# Substitutions in a nanobody against an anti-sigma factor antagonist

The target is an anti-sigma factor antagonist from Saccharothrix.

Target sequence: MVDPVAGVTATITLHRSVSVVVVRGEVDAATVPVVHTALSAELDRHPRRLVVDLTGVEFIDPTGLRLLADTTQRGERSGTAVAVSASHLAVLRPMRLTGLDQAMTVRGSVDEAVTELLARRSG

Starting nanobody, numbered sequentially along the chain: QVQLQESGGGLVQAGGSLRLSCKASGITLSKYLTTWYRQAPGKERELVALIGKDGDTYTVDSVKGRFTISRDNVQNTVYLEMNNLKPEDTAVYYCNAENFIRSLQYWGQGTQVTVSS

Computed backbone of the complex, before any changes:
């Protein structure tokens, strides 16, 4: 049973052979270490592609946004193409406010994000 | 040298109003996400309101309708207009400016707001 108090979960899975870190709950200064641990563990495996799935996230503050920016920068340095899936305005609006929506690949679902990352090789 | 300077705090009666200012030098605030945080004694620092590069805003539910964040690009200053103040709004208020793409972040030293009943 997951703790019903405000918190976060981050789990690693595969979708169509692409690494996906599925985040659920609220991402803020208190919860970001959980997400950071999952993202770092997956990036350390040096996948070609990574989706950060935020479709289950209902709130993200500047600390969480900083983690997304850092994850993308780390991926660029290590050859991992990173995309974000998000559909809730609670994530999309903060990404727009900071300009991260212009600096990162953002799609409305995991499947759309995976499709985008896979398409970059099929040309 | 980058500096964020908060001002406008003070002692006010419950139901009163204050306007906080965060004036920047060394950076242009319209290129940053500017955030007001507050921290009451013995509490964690918490988000209050923020204003984005394009001027769009967000305010947490506990102060929505009472606090308004805005930016004056000519004066390079972000404001927090605080109305209908309550004792639970008592805290040190901090200004933060962050550019997430360049990984740059700056803090002010804070301004005290005290709301008496």
């Amino acid at each position: 049973m997951v703790d019903p108090v405000a918190g976060v979960t981050a789990t690693i899975t595969l979708h169509r052979s692409v690494s996906v870190v599925v985040v659920r709950g609220e991402v803020d200064a208190a919860t970001v270490p959980v997400v950071h641990t999952a993202l770092s563990a997956e990036l350390d495996r040096h996948p070609r592609r990574l989706v950060v799935d935020l479709t289950g996230v209902e709130f993200i503050d500047p600390t969480g946004l900083r983690l997304l920016a850092d994850t993308t920068q780390r991926g660029e340095r290590s050859g991992t193409a990173v995309a974000v899936s998000a559909s809730h305005l609670a994530v999309l609006r903060p990404m727009r406010l900071t300009g991260l929506d212009q600096a990162m690949t953002v799609r409305g679902s995991v499947d759309e994000a995976v499709t985008e990352l896979l398409a970059r090789r099929s040309g | 040298q980058v500096q964020l300077q908060e001002s406008g705090g003070g002692l006010v009666q419950a139901g009163g109003s204050l306007r906080l200012s965060c004036k920047a030098s060394g950076i242009t605030l319209s290129k940053y996400l500017t955030t007001w945080y507050r921290q009451a004694p013995g509490k964690e620092r918490e988000l209050v309101a923020l204003i984005g590069k394009d001027g769009d805003t967000y305010t947490v539910d506990s102060v929505k309708g009472r606090f308004t964040i805005s930016r004056d690009n000519v004066q390079n200053t972000v404001y927090l207009e605080m109305n209908n103040l309550k004792p639970e709004d008592t805290a040190v208020y901090y200004c933060n400016a962050e550019n997430f793409i360049r990984s740059l972040q700056y803090w002010g030293q804070g301004t005290q707001v005290t709301v008496s009943s």

All structures and binding outcomes here come from computation rather than experiment.

## Trial 1: F100K

Binder F100, in CDR3, packed against target P62, L65, R66, T98 and L100. With F100K, the prediction left the running best, still the starting design, by far the better binder. No reliable pose emerged, probably because a charged lysine suited this largely nonpolar patch poorly. F100 stayed.

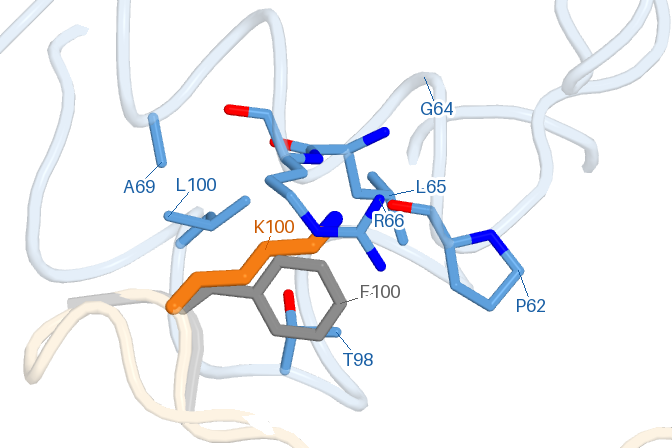
F100K is overlaid on the earlier pose near target P62, L65, R66 and L100, with the old side chain gray, the new one orange and target residues blue. Each close-up shows one of several predicted models, with close polar atoms joined by dashes; only those that persist from model to model count as bonds in the text.

## Trial 2: K53L

Binder K53, in CDR2, made a backbone-to-backbone hydrogen bond with target L97. The K53L binder was a stronger predicted hit and became the running best. Leucine kept that bond and added packing on target T98, suggesting a use for a nonpolar side chain here. Elsewhere, binder L50 lost contact with target P62, and binder Q105 lost its hydrogen bond to target R66.

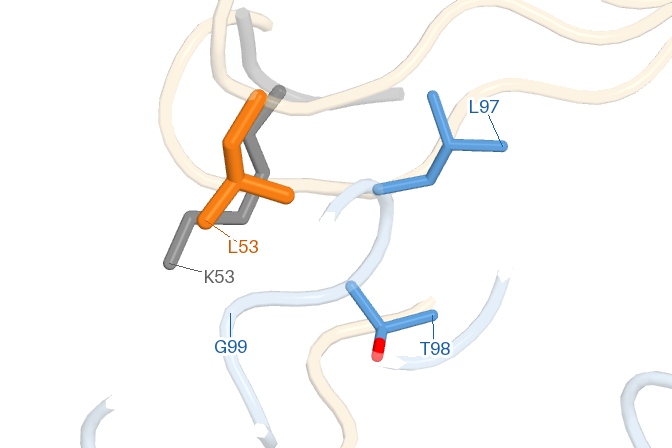
K53L is shown with target L97, T98 and G99.

## Trial 3: L50I+I101V

Binder L50 only grazed target L97, while binder I101 packed on target A103 and hydrogen-bonded through its backbone to target Q73. Relative to the running best, L50I+I101V sharply lowered predicted affinity and was discarded. The binder had no dependable pose. Both changes were chemically modest, and their effects could not be separated here.

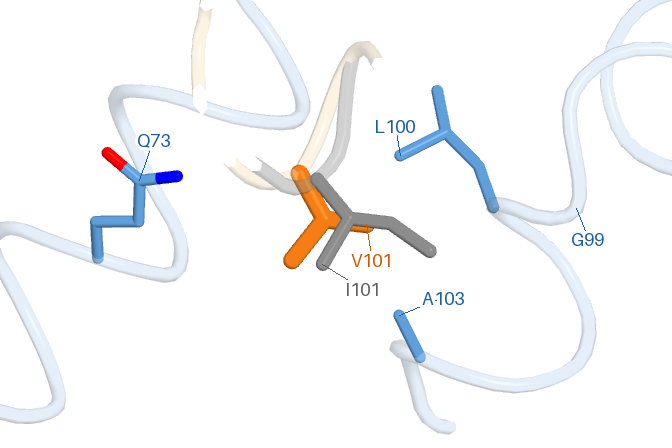
I101V is shown with target Q73, L100 and A103.

## Trial 4: F100D

Binder F100 still lay against target P62, L65, R66, T98 and L100. After F100D, the binder was predicted to hold the target much more loosely than the running best, which was retained. No clear pose formed. Aspartate might have paired with target R66, but presumably could not replace the ring's packing.

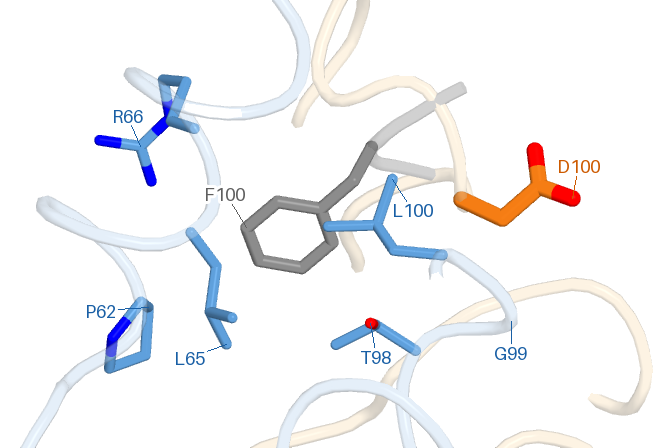
F100D is overlaid on the earlier pose near target P62, L65, R66 and L100.

## Trial 5: F100E

F100E put a longer acid in place of the binder ring that contacted target L65, L100 and their neighbors. The running best remained far superior in the prediction and was kept. Again the pose was uncertain, so extra reach apparently did not offset the cost of placing a charge among nonpolar groups.

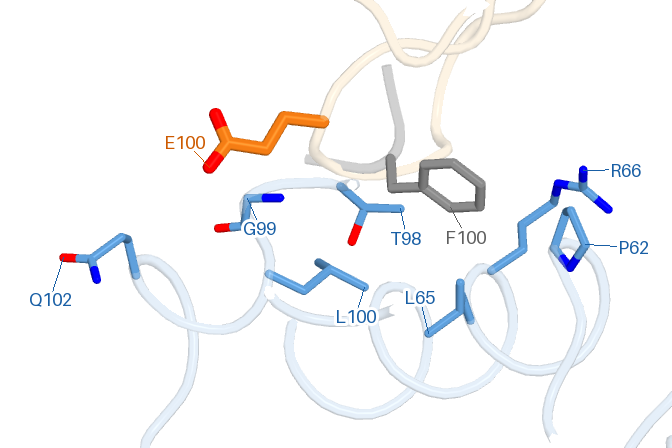
F100E is overlaid on the earlier pose near target L65, R66, T98 and L100.

## Trial 6: G52Y+I101V

Binder G52 made only marginal contact with target L97, and binder I101 touched target Q73 and A103. G52Y+I101V gave a stronger predicted hit, and both substitutions entered the running best.

Y52 packed on target P94, L97 and T98, plausibly covering surface that glycine had left bare. V101 lost the bond to target Q73 but packed on target G99, L100 and A103. Binder L50, D54 and Y58 gained contacts with target P62, L97 and F59, respectively, while binder L53 and D56 lost theirs. Neither substitution could be credited alone, although valine at 101 was evidently tolerable in this setting.

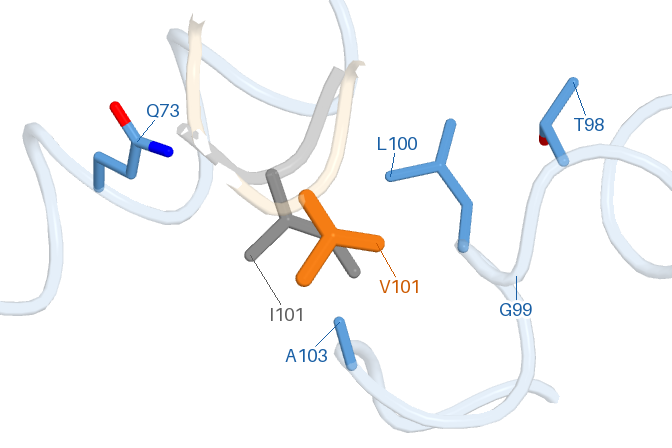
I101V is shown with target Q73, G99, L100 and A103.

## Trial 7: E98S+F100Q

Binder E98 packed on target R66 and formed a salt bridge with it, and binder F100 covered the adjoining patch. E98S+F100Q reduced predicted affinity far below that of the running best and was dropped. No credible pose remained. Losing the charge pair, the ring or both could have been responsible.

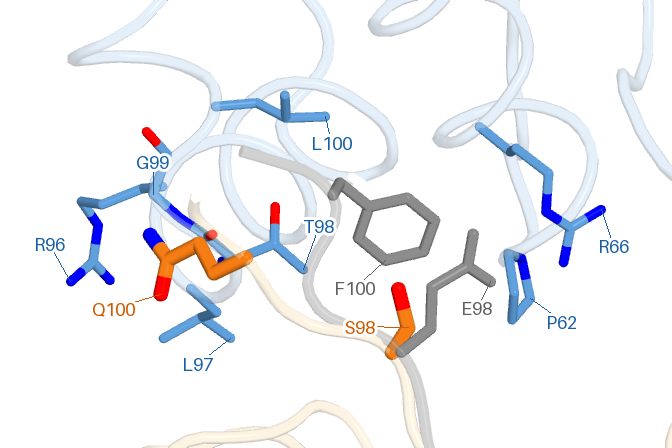
E98S+F100Q is overlaid on the earlier pose near target P62, R66, T98 and L100.

## Trial 8: Y52E+F100M

Binder Y52 rested on target P94, L97 and T98, and binder F100 on the patch around target L65. After Y52E+F100M, the modelled hold on the target was much looser, so the running best stood. The binder could not be placed reliably. Two aromatic contacts were removed together, leaving methionine's own suitability unresolved.

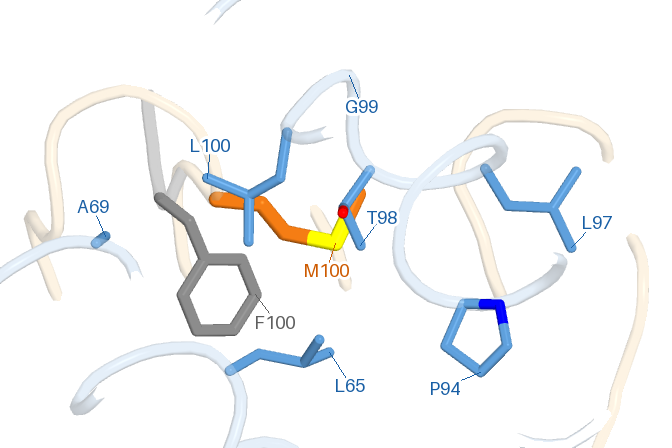
F100M is overlaid on the earlier pose near target L65, T98 and L100.

## Trial 9: E98D+F100Y

Binder E98 paired with target R66, which binder F100 also touched along with target P62, L65, T98 and L100. Against E98D+F100Y, the running best was predicted to bind far better and was kept. Yet D98 preserved the salt bridge, and Y100 preserved the ring's contacts while hydrogen-bonding to the backbone of target P62. Only the acid's packing on target R66 disappeared, so the contacts did little to explain so large a loss.

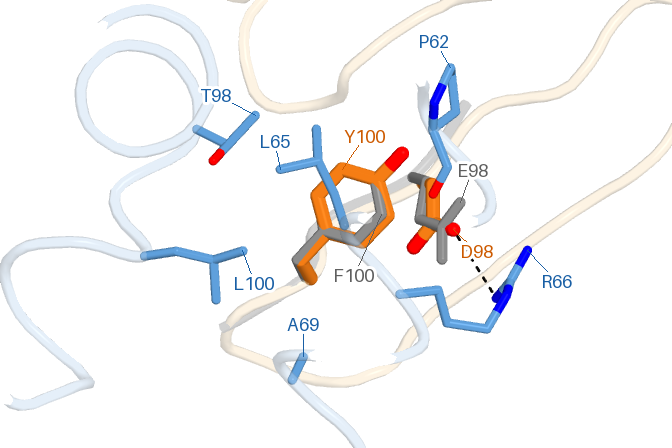
E98D+F100Y is shown with target P62, L65, R66 and L100.

## Trial 10: L33V+Q105P

Binder L33, in CDR1, packed on target P62 and T98, and binder Q105 had regained its hydrogen bond to target R66. L33V+Q105P was a much weaker predicted hit than the running best and was rejected. Its pose was unresolved. Valine may have been too short, or proline may have distorted CDR3 while removing the bond.

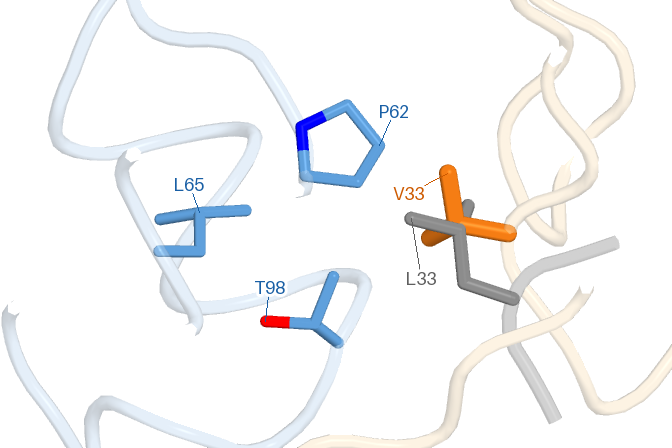
L33V is shown with target P62, L65 and T98.

## Trial 11: S103H

Binder S103, in CDR3, hydrogen-bonded to target Q73. S103H raised predicted affinity and joined the running best. Histidine packed on target A69 and Q73, suggesting that its ring covered more of this helical surface than serine could.

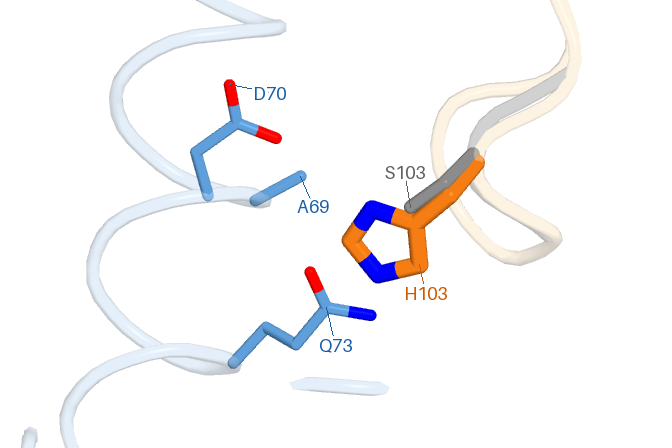
S103H is shown with target A69, D70 and Q73.

## Trial 12: F100A

F100A trimmed to a methyl group the binder side chain that touched target P62, L65, R66, T98 and L100. The variant was expected to hold on far more loosely than the running best and was set aside. No convincing pose appeared. Since alanine added no charge, the loss of the ring itself was the likely cause.

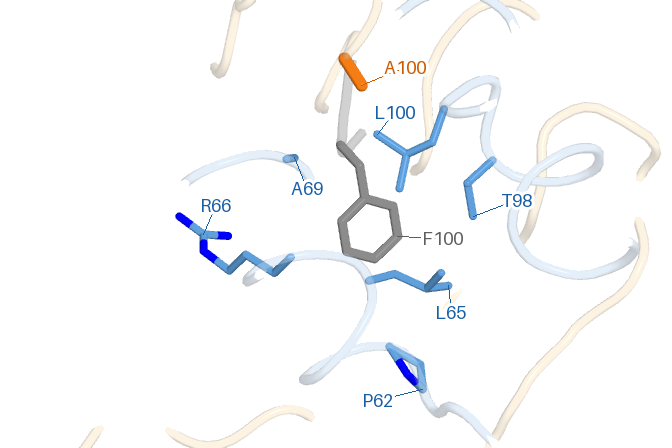
F100A is shown with target P62, L65, R66 and L100.

## Trial 13: L53K+H103N

Binder L53 by now only brushed target L97 and T98, whereas binder H103 packed on target A69 and Q73. Compared with L53K+H103N, the running best was the better predicted binder and remained in place. K53 made similarly faint contacts, N103 merely grazed target Q73, and binder E98 stopped packing on target R66. Lost histidine packing was a plausible cause, but lysine may have contributed.

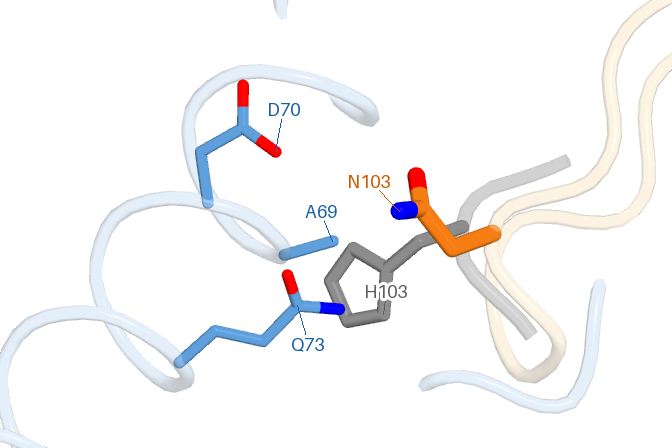
H103N is shown with target A69, D70 and Q73.

## Trial 14: D54G

Binder D54, in CDR2, packed on target L97. The D54G binder was a stronger predicted hit and became the running best. Glycine made no steady target contact, so new packing at this position did not explain the gain. Removing a charge beside a leucine, or easing the loop's turn, may have helped.

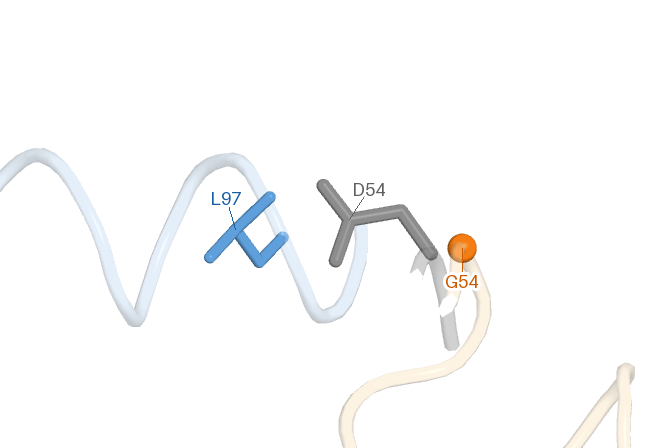
D54G is shown with target L97.

## Trial 15: Y52R

Binder Y52 lay across target P94, L97 and T98. Y52R greatly lowered predicted affinity relative to the running best, so tyrosine stayed. No trustworthy pose was found. Arginine probably matched this mostly nonpolar surface poorly and may have been repelled by target R93.

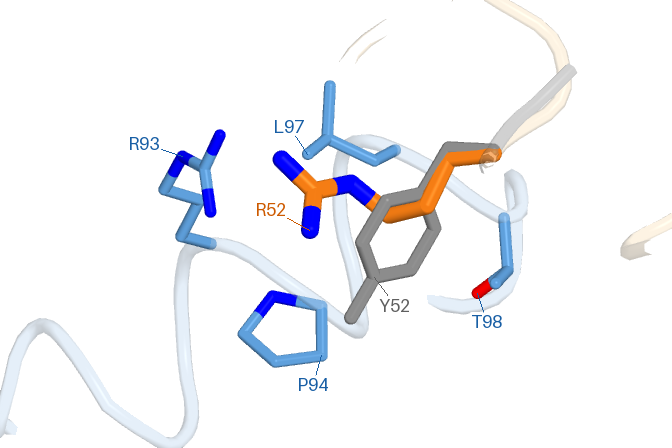
Y52R is overlaid on the earlier pose near target R93, P94, L97 and T98.

## Trial 16: Y58E+F100V

Binder Y58 packed on target F59, and binder F100 spanned the patch from target P62 to L100. After Y58E+F100V, the predicted hold was looser than that of the running best, and neither was adopted. E58 formed a salt bridge with target R93, V100 packed only on target L65 and L100, and binder L47 gained contact with target P62. These new contacts apparently fell short of replacing the two rings.

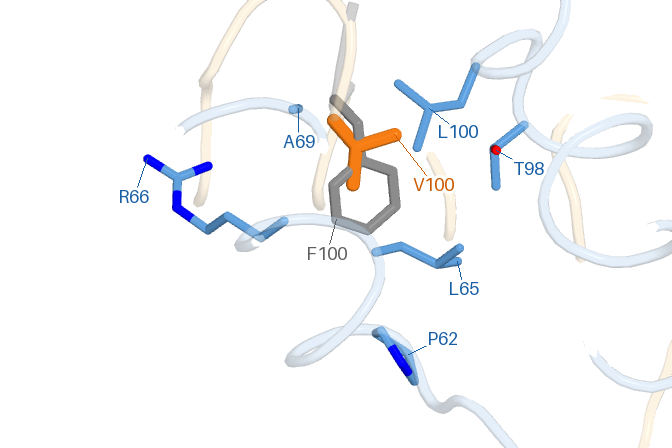
F100V is shown with target P62, L65, R66 and L100.

## Trial 17: L50R

Binder L50 packed on target P62. With L50R, the prediction strongly favored the running best, which kept its leucine. The variant had no well-defined pose, probably because a long, charged side chain fitted badly against the nonpolar proline ring.

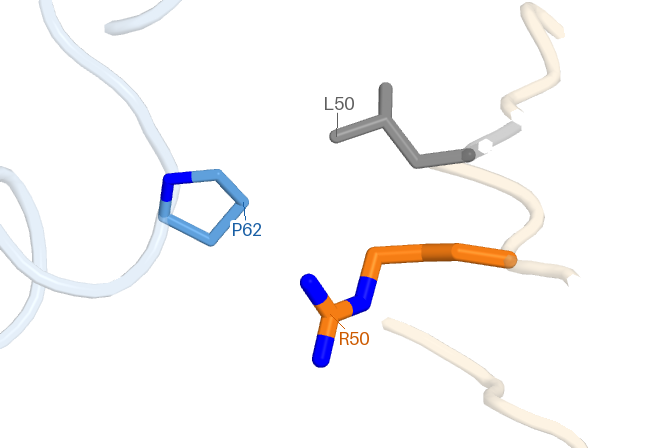
L50R is shown with target P62.

## Trial 18: F100W

Binder F100 contacted target P62, L65, R66, T98 and L100. The F100W binder was a far weaker predicted hit than the running best and was not kept. Tryptophan reached target A69 but lost P62. Binder L33 shifted from target P62 to T98, binder Y58 moved from target F59 to D61 and P62, and binder Y52 lost target P94. The larger ring seemed to push its neighbors out of register.

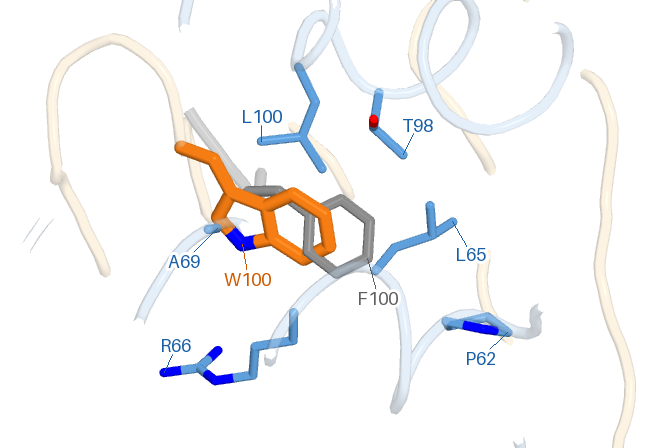
F100W is shown with target L65, R66, A69 and L100.

## The resulting design

The overall best carried G52Y+K53L+D54G+I101V+S103H. It was predicted to bind far better than the starting design, with a confidently modelled interface.

Final sequence: QVQLQESGGGLVQAGGSLRLSCKASGITLSKYLTTWYRQAPGKERELVALIYLGGDTYTVDSVKGRFTISRDNVQNTVYLEMNNLKPEDTAVYYCNAENFVRHLQYWGQGTQVTVSS

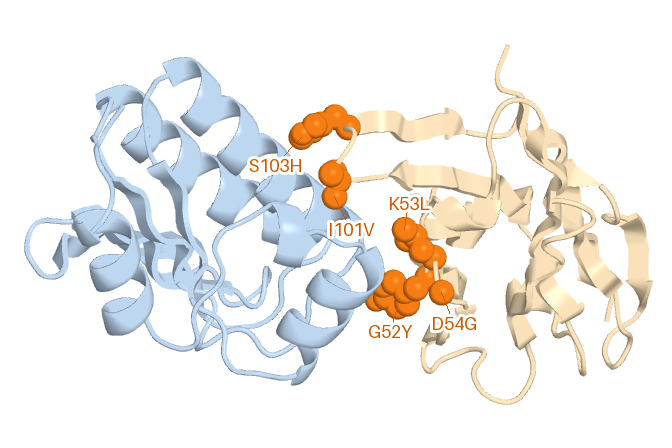
The final complex is shown with the target pale blue, the binder pale orange and the side chains that differ from the start as orange spheres.

## What the target wants from a binder

The predictions favored phenylalanine at binder position 100, against target P62, L65, R66, T98 and L100. Charged replacements, alanine and tryptophan each fared far worse alone, and every paired substitution there also lost ground.

Around that ring, the favored design placed leucines at binder 33 and 50 on target P62, tyrosine at 52 on target P94, L97 and T98, and tyrosine at 58 on target F59. Binder V101 packed on target L100 and A103. Leucine was preferred to lysine at binder 53, and glycine to aspartate at 54.

Polar partners completed the modelled interface. Binder E98 and Q105 engaged target R66, binder D56 formed a salt bridge with target R93 while packing on L97, and binder H103 packed on target A69 and Q73 while hydrogen-bonding to the latter. The predictions argued against putting charge on the nonpolar contacts at binder 50, 52 and 100, and against shrinking or enlarging the ring at 100.